# Nanobody replacements at the surface of YbeY

The target was YbeY, an endoribonuclease from Candidatus Buchananbacteria, or possibly one domain of it.

Target sequence: MGKKIPKFFWQFWLNKTVRILKIKKKFEVSVAVVNDESIKKLNRIFRGKNKVTDVLSFAESEGQIKFFGDKNFLGEIIICYPQAVRQAKAFRHDVAQEIANLLIHGFLHLLGYDDQTEKQSKVMEELAEKIIKGKIK

Starting nanobody: QVQLQESGGGLVQAGGSLRLSCVASGRISSRTLMVWFRQAPGKERKFVAAISSGGTNYAESVKGRFTISRDNAKNTVHLQMNSLKPEDTAVYYCHSYRSPHSLEYWGKGTQVTVSS

Predicted starting complex, target first:
């Protein structure tokens, strides 16, 4: 099971994303951190892939079950902590940076960005890099 | 769908050099890990070298003899192999790992044969 990540870490990166993208609406997002087995099961059930992945996003408008909730609830982001650790090692940066990368990517999906094409993927990667490294205007 | 195409394999005498190339149809970005693996007949695929935006890694058996490099503008990764030994004989595979989504792709491999 992964290490607990403090709430202020999620709030910092989500707020920074909102500020960089100049979003004025208030949003709610659910973030969960899970192990390899849990995300593999979710990936199989909801994406048809029987393998571990690093992040899954479930927009409020997706799926067959509607959630009771705030009008501004965007959805859920599920991060696999052991996979994030392995990726951080492979990419030679700390785990906190890798989790931030995954969180930002998941959040961009909930905001309506997509990465189905290489052009779309480049846009999302450039936005994520701007958010990670950028300053707030 | 990313496709990987290896080239540069062949037959070479011990002590010689070869330069392998791997061209990716998709973009090599800061979120892409490019890896060379090799597989000798009847053996498991083994790690050789990796490159990412954060640097390089090498298997102990190839340190000092092999150099991995990349040209992001051409979506290409190279493996310069010097001081080749018969034990380097294998099929060499290019592998791409891309985050997020843990996307993995493999090339078909290129044969390297080192004769004594």
């Amino acid at each position: 099971m992964g290490k607990k990540i403090p709430k202020f870490f999620w709030q910092f990166w989500l707020n920074k994303t909102v500020r960089i993208l100049k979003i004025k609406k208030k949003f709610e997002v659910s973030v969960a951190v899970v192990n390899d087995e849990s995300i593999k099961k979710l990936n199989r059930i909801f994406r048809g892939k029987n393998k571990v992945t690093d992040v899954l996003s479930f927009a409020e408008s997706e799926g067959q079950i509607k959630f009771f909730g705030d009008k501004n609830f965007l959805g859920e982001i599920i991060i696999c902590y052991p996979q994030a650790v392995r990726q951080a090692k492979a990419f030679r940066h700390d785990v906190a940076q890798e989790i931030a990368n995954l969180l930002i990517h998941g959040f961009l999906h909930l905001l309506g960005y997509d990465d189905q094409t290489e052009k779309q993927s480049k846009v999302m990667e450039e936005l994520a890099e701007k958010i990670i490294k950028g300053k707030i205007k | 769908q990313v496709q990987l195409q290896e080239s540069g394999g062949g037959l070479v005498q011990a002590g010689g050099s070869l330069r392998l190339s791997c061209v990716a149809s998709g973009r090599i970005s800061s979120r892409t890990l490019m890896v060379w693996f090799r597989q000798a007949p009847g053996k498991e695929r083994k790690f050789v070298a990796a490159i990412s935006s954060g640097g390089t890694n090498y298997a102990e058996s190839v340190k000092g003899r092999f150099t991995i490099s990349r040209d992001n503008a051409k979506n290409t990764v190279h493996l310069q192999m010097n001081s080749l030994k018969p034990e380097d004989t294998a099929v060499y595979y290019c592998h791409s790992y891309r985050s997020p989504h843990s996307l993995e792709y493999w090339g078909k491999g290129t044969q390297v044969t080192v004769s004594s």

The site spanned helical target residues, including Q87, F91, E98, H105 and E125, and loops carrying T53, D54 and R92. Numbering runs sequentially along each chain, without an antibody scheme, and all replacements were in the nanobody's binding loops, CDR1 to CDR3. Every structure and binding effect described here comes from computation, not from measurement.

## R31N

R31N, in CDR1, was predicted to be harmful. Arginine had formed a salt bridge with target E98 and rested against target N101. With the shorter, neutral asparagine, the nanobody could not be placed reliably, suggesting that reach and charge mattered here. The starting design remained the current lead.

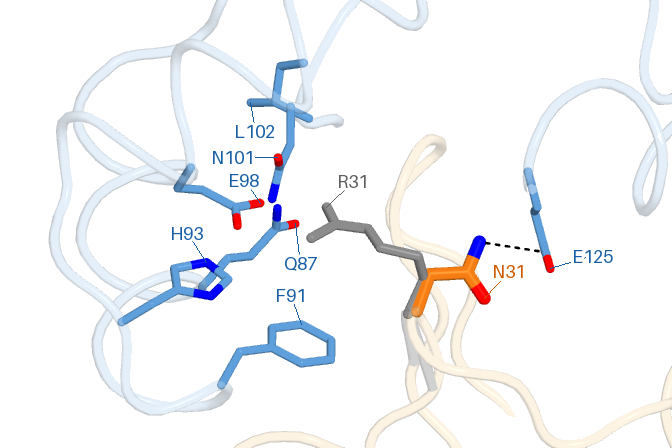
R31N near target E98 and N101, with the old side chain gray, the new one orange and target residues blue. These views use one predicted model apiece and draw its polar contacts as dashes; the discussion ignores those that don't recur across predictions.

## S29K/H101Y

S29K/H101Y was more likely to bind, by the model, and became the current lead. In CDR1, lysine traded serine's hydrogen bond to target E125 for one to target S121. In CDR3, tyrosine kept the backbone bonds to target T53 and D54 but left target H105 and D115 to lie against R47 and V55. Nanobody R98 lost its salt bridge to target E118. The larger side chains may have covered more surface, though neither could be credited alone.

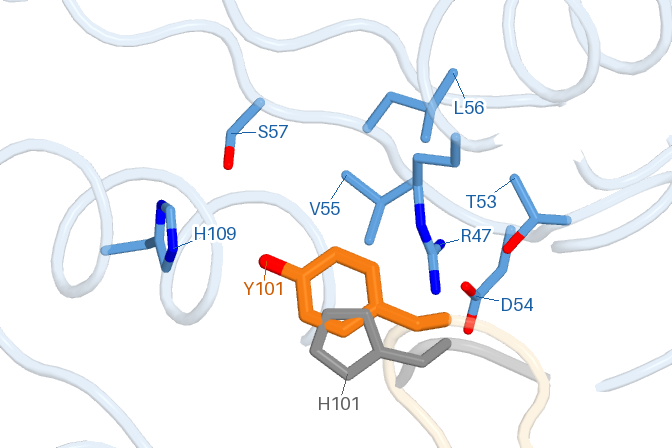
H101Y among target R47, T53, D54 and V55.

## S30Y/Y101G

S30Y/Y101G was expected to hurt badly, and no dependable complex emerged. It put a bulky ring where serine had met target E125 and removed the ring lying against target R47 and V55. Either change could have been responsible.

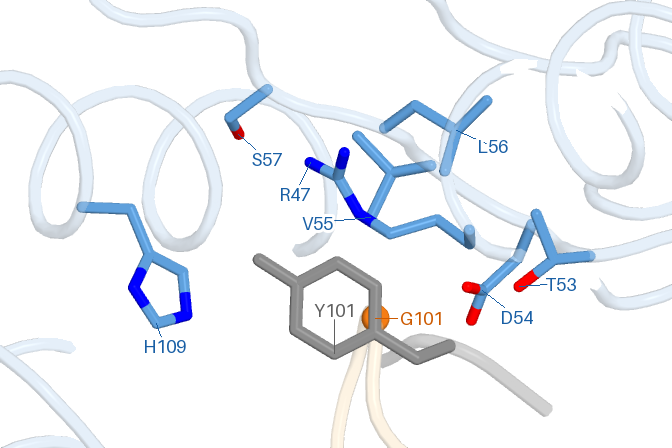
Y101G beside target R47 and V55.

## G55D

G55D, in CDR2, was predicted to be very harmful. Glycine had only grazed target R92. Aspartate might seem a natural partner for that arginine, but the binding arrangement became uncertain, perhaps because the loop needed glycine's backbone freedom.

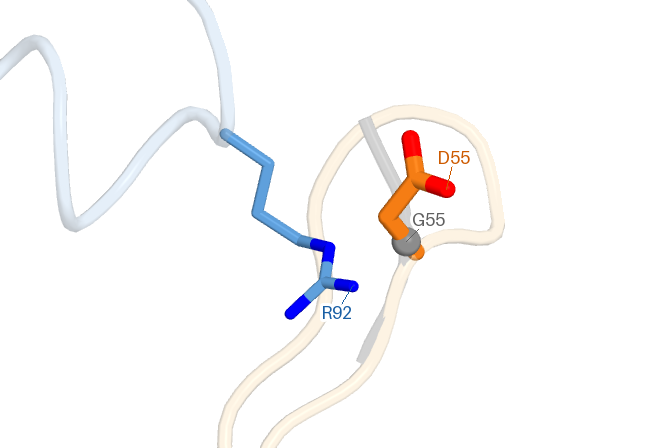
G55D near target R92, overlaid on the earlier design's pose.

## S30W/T32D/Y97Q

By the model, S30W/T32D/Y97Q was far less likely to bind. It added bulk beside target E125, put a charge near target F91 and removed the CDR3 tyrosine that hydrogen-bonded to target Q83 and Q87. Without a reliable structure, these possible costs could not be separated.

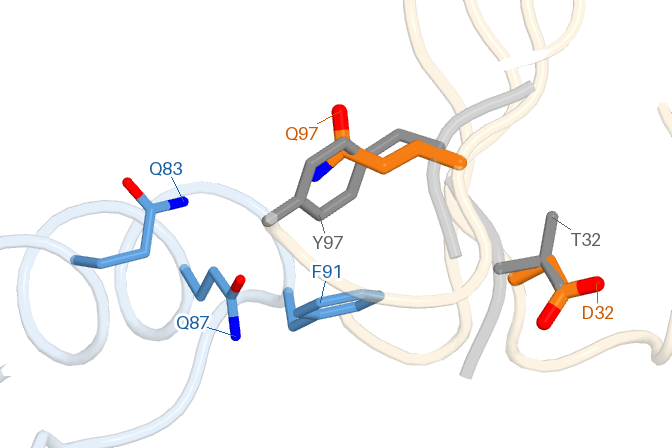
Y97Q and T32D near target Q83, Q87 and F91, overlaid on the earlier pose.

## S99A

S99A, in CDR3, was expected to hurt. Alanine gave up serine's hydrogen bond to target D54 and settled against target F91. Nanobody Y97 also reached that ring, and S30 and Y101 gained contacts, while K29 lost its packing against target S121. The additions apparently did not repay the losses in this lead.

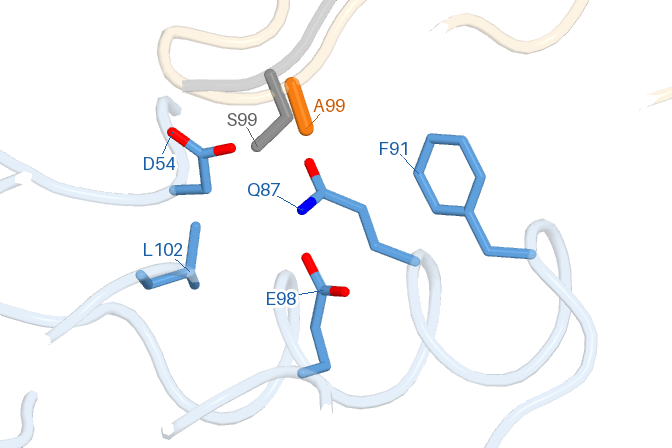
S99A with target D54 and F91.

## G54M/P100L

G54M/P100L was predicted to do substantial harm. The CDR2 glycine had made a backbone hydrogen bond to target R92, and the CDR3 proline had sat against target H105. Larger hydrophobic side chains may have crowded either spot, but the model offered no trustworthy placement.

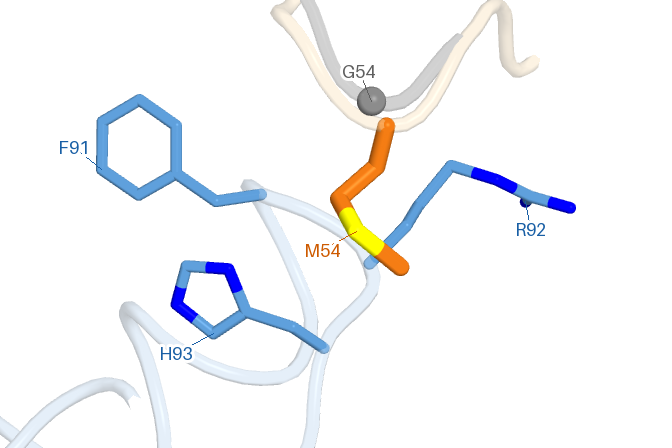
G54M near target F91, R92 and H93, overlaid on the earlier pose.

## N57T/Y97T/Y101I

N57T/Y97T/Y101I left the nanobody much less likely to bind, by the model, and its position unresolved. It replaced the CDR2 asparagine bonded to target R92 and both interface tyrosines of CDR3. The short, branched substitutes may have lacked the necessary reach.

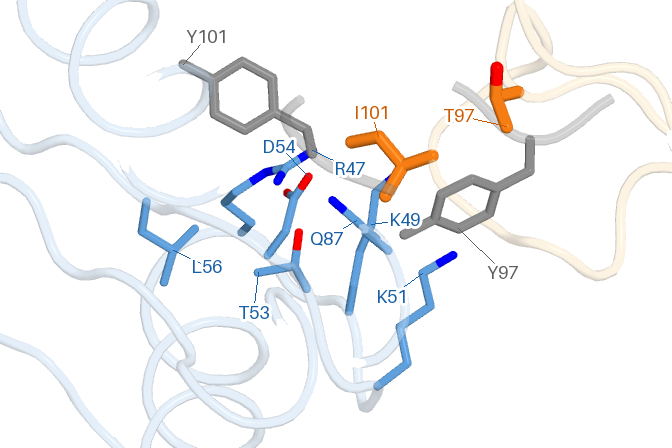
Y101I and Y97T near target R47, T53, D54 and Q87, overlaid on the earlier pose.

## T56Y/Y97P/S99G

T56Y/Y97P/S99G was expected to hurt severely. Threonine had made only glancing contact with target R92, whereas tyrosine had bonded to target Q83 and Q87, and serine to target D54. Proline and glycine removed those CDR3 hydroxyls and may have reshaped the loop. No credible complex resulted.

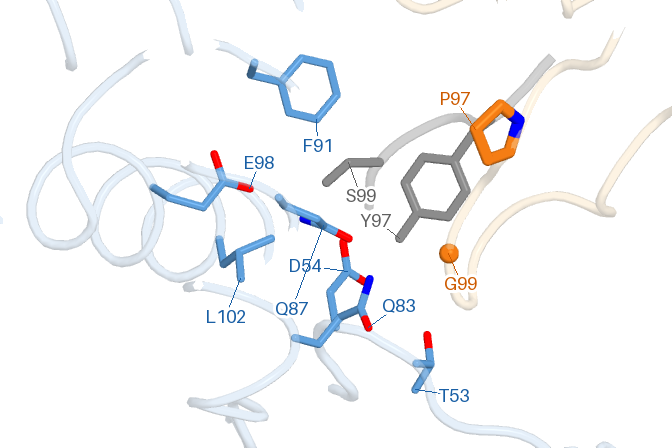
S99G and Y97P near target D54, Q83 and Q87, overlaid on the earlier pose.

## K29S/S53A

K29S/S53A was predicted to be harmful. Restored serine bonded to target E125 again, abandoning lysine's contact with target S121. Nanobody position 53, in CDR2, had no consistent partner in either form. Nanobody R98 gained salt bridges to target E118 and E125, but L33 slipped off target F91. Lysine may have been useful, although the alanine could have mattered indirectly.

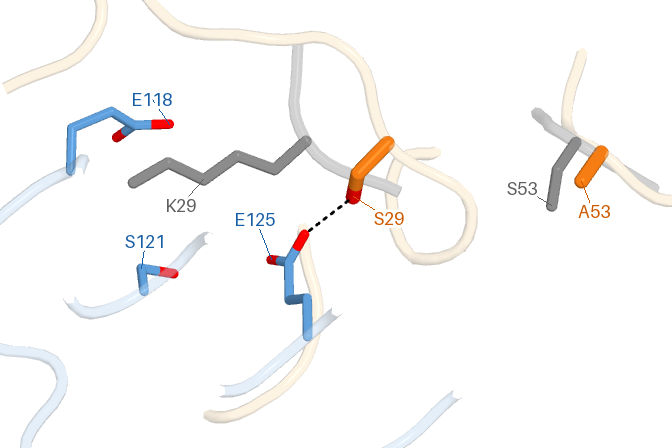
K29S and S53A, with target E118, S121 and E125.

## S30R/P100G

The model made S30R/P100G far less likely to bind. Arginine lay against target E125 but bonded only through its backbone, forming no salt bridge. Glycine exchanged proline's packing for backbone bonds to target D54 and H105. Nanobody Y101 shifted from target T53, D54 and V55 to H105, while R98 and S99 gained polar partners. These contacts did not explain so large a decline.

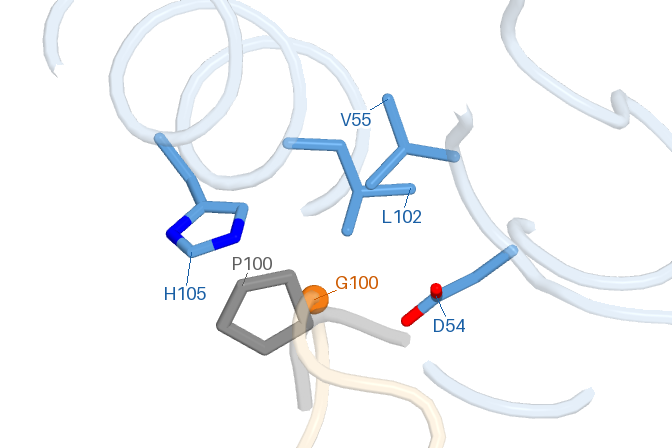
P100G near target D54 and H105.

## Y101Q

Y101Q was expected to hurt. Glutamine preserved the backbone bonds to target T53 and D54 but lost the packing against target R47 and V55. Although nanobody P100 picked up target L102, this single replacement suggested that tyrosine's broad ring was valuable in itself.

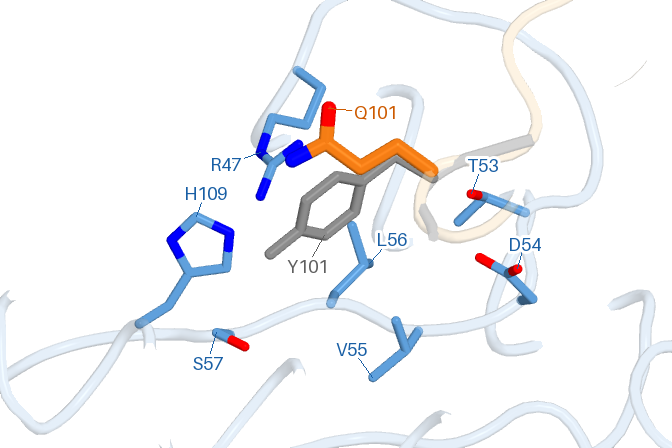
Y101Q among target R47, T53, D54 and V55.

## N57Q

With N57Q, the nanobody was less likely to bind, by the model. The longer amide lost asparagine's hydrogen bond to target R92, leaning on that residue and bonding to the backbone of target A90 instead. Nanobody K29 also let go of target S121, so one extra methylene may have shifted the wider fit.

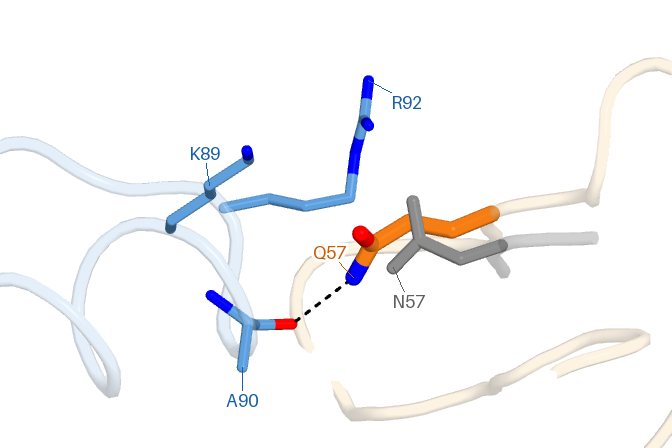
N57Q beside target A90 and R92.

## R31S/Y101N

R31S/Y101N was predicted to be highly harmful and gave no reliable docking arrangement. It removed both the salt bridge to target E98 and the ring against target R47 and V55. That agreed with the earlier single replacements at these positions.

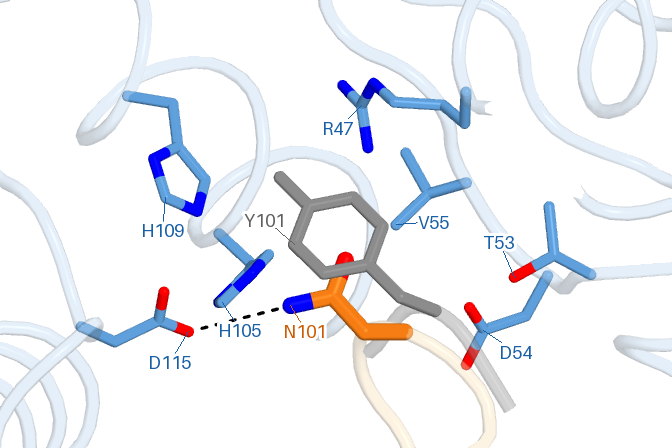
Y101N near target R47, V55 and H105.

## L33F/E104D

L33F/E104D was expected to hurt, though the contacts gave no clear reason. In CDR1, phenylalanine covered target A90 and F91 as leucine had. In CDR3, aspartate kept glutamate's salt bridge to target K51. Keeping the same partners was no guarantee of an equally good fit.

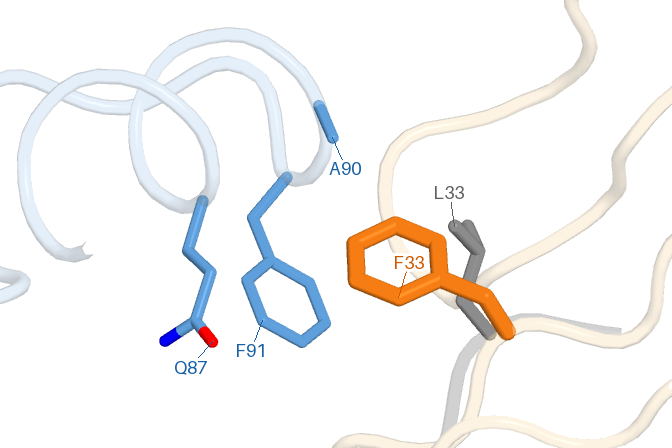
L33F beside target Q87, A90 and F91.

## S30T

S30T was predicted to be helpful, and the variant became the current lead. Serine had simply rested against target E125, while threonine kept that contact and added a hydrogen bond. Its extra methyl group may have held the hydroxyl toward the carboxylate without adding much bulk.

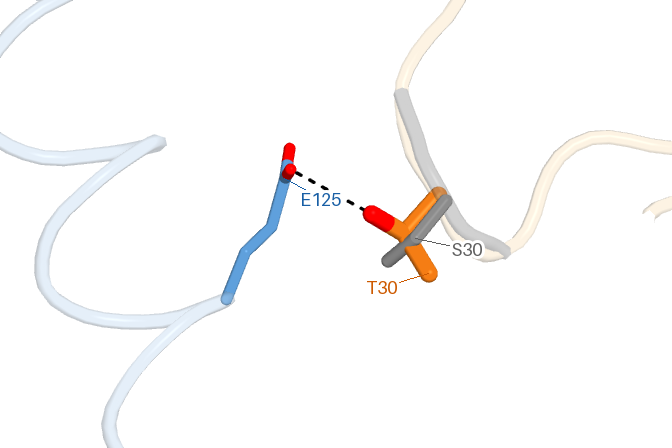
S30T beside target E125.

## T30G/Y101G

By the model, T30G/Y101G was much less likely to bind. It stripped away the threonine bonded to target E125 and the tyrosine, which in this lead touched target R47 and V55 and also bonded to H109. The placement became uncertain, plausibly through lost contacts and looser loops.

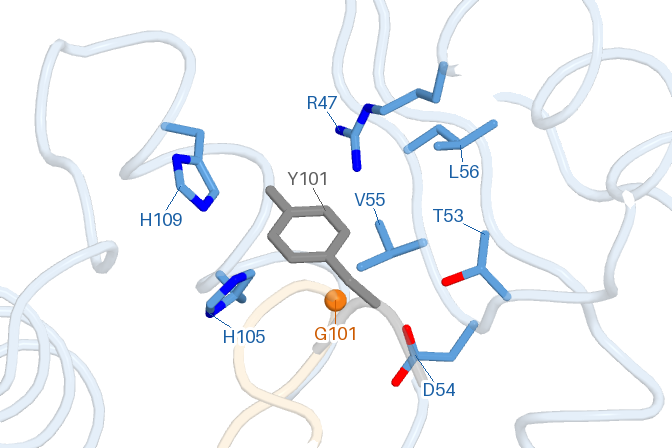
Y101G near target R47, V55 and H109.

## G54N/S99A/P100G

G54N/S99A/P100G was expected to help and became the current lead. Where glycine had only brushed target F91 and R92, asparagine hydrogen-bonded to the F91 backbone and to target H93. Alanine traded serine's bond to target D54 for contact with F91, and the new glycine replaced proline's packing with backbone bonds to target D54 and H105. Nanobody R98 gained salt bridges to target D115 and E125, while Y101 moved from target T53, D54 and V55 onto H105.

S99A alone, and P100G alongside S30R, had been predicted to be harmful in an earlier lead. Their effects may depend on context, and no member of this trio was shown to be responsible for the gain.

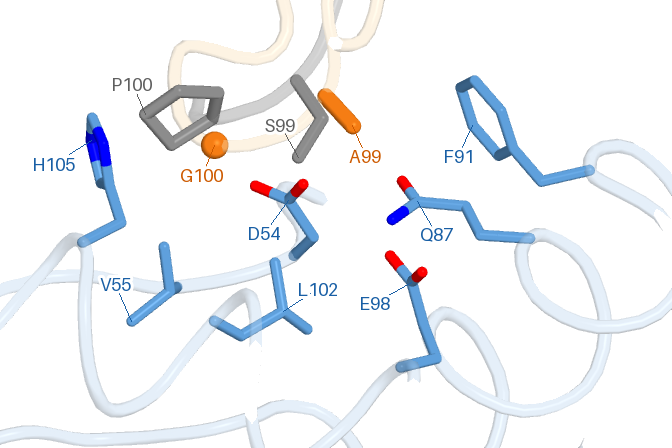
S99A and P100G among target D54, F91 and H105.

## The final design

The best design overall carried S29K/S30T/G54N/S99A/P100G/H101Y. By the model, it was far more likely to bind than the starting nanobody, and its interface was predicted with confidence.

Final nanobody: QVQLQESGGGLVQAGGSLRLSCVASGRIKTRTLMVWFRQAPGKERKFVAAISSNGTNYAESVKGRFTISRDNAKNTVHLQMNSLKPEDTAVYYCHSYRAGYSLEYWGKGTQVTVSS

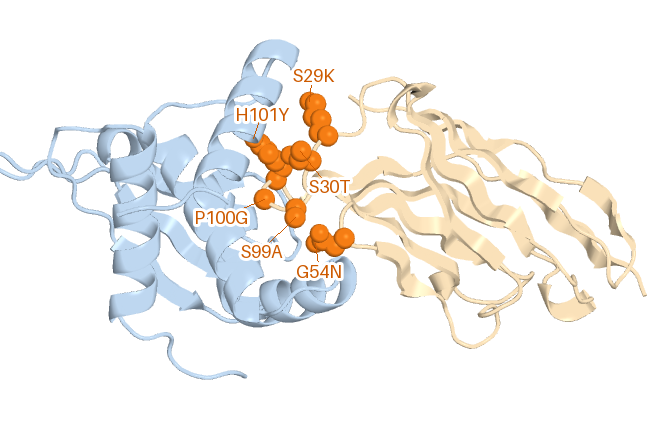
The whole final complex, with the target pale blue, the nanobody pale orange and side chains that differ from the start as orange spheres.

## What this target wants

The predictions favored positive side chains facing the target's acidic residues: nanobody R31 at E98, R27 at E118 and E125, and R98 at D115 and E125. Of these, only R31 was tested by replacement. Target E125 also suited a compact hydroxyl-bearing threonine at nanobody position 30, with K29 reaching target S121 nearby.

Around target F91, the favored design placed modest nonpolar side chains, L33 and A99, while asparagines at nanobody positions 54 and 57 bonded to the target stretch from A90 to H93. In CDR3, the predictions favored tyrosine at 101, finally against target H105 and D115, and retained Y97 at target Q83 and Q87. A99 and G100 were favored only in combination with N54.

The predictions argued against shortening nanobody R31 or Y101, lengthening N57 and putting aspartate in place of G55. Variants with a large residue at 30 or without Y97 also fared badly in the model, though always with other replacements that may have shared the blame.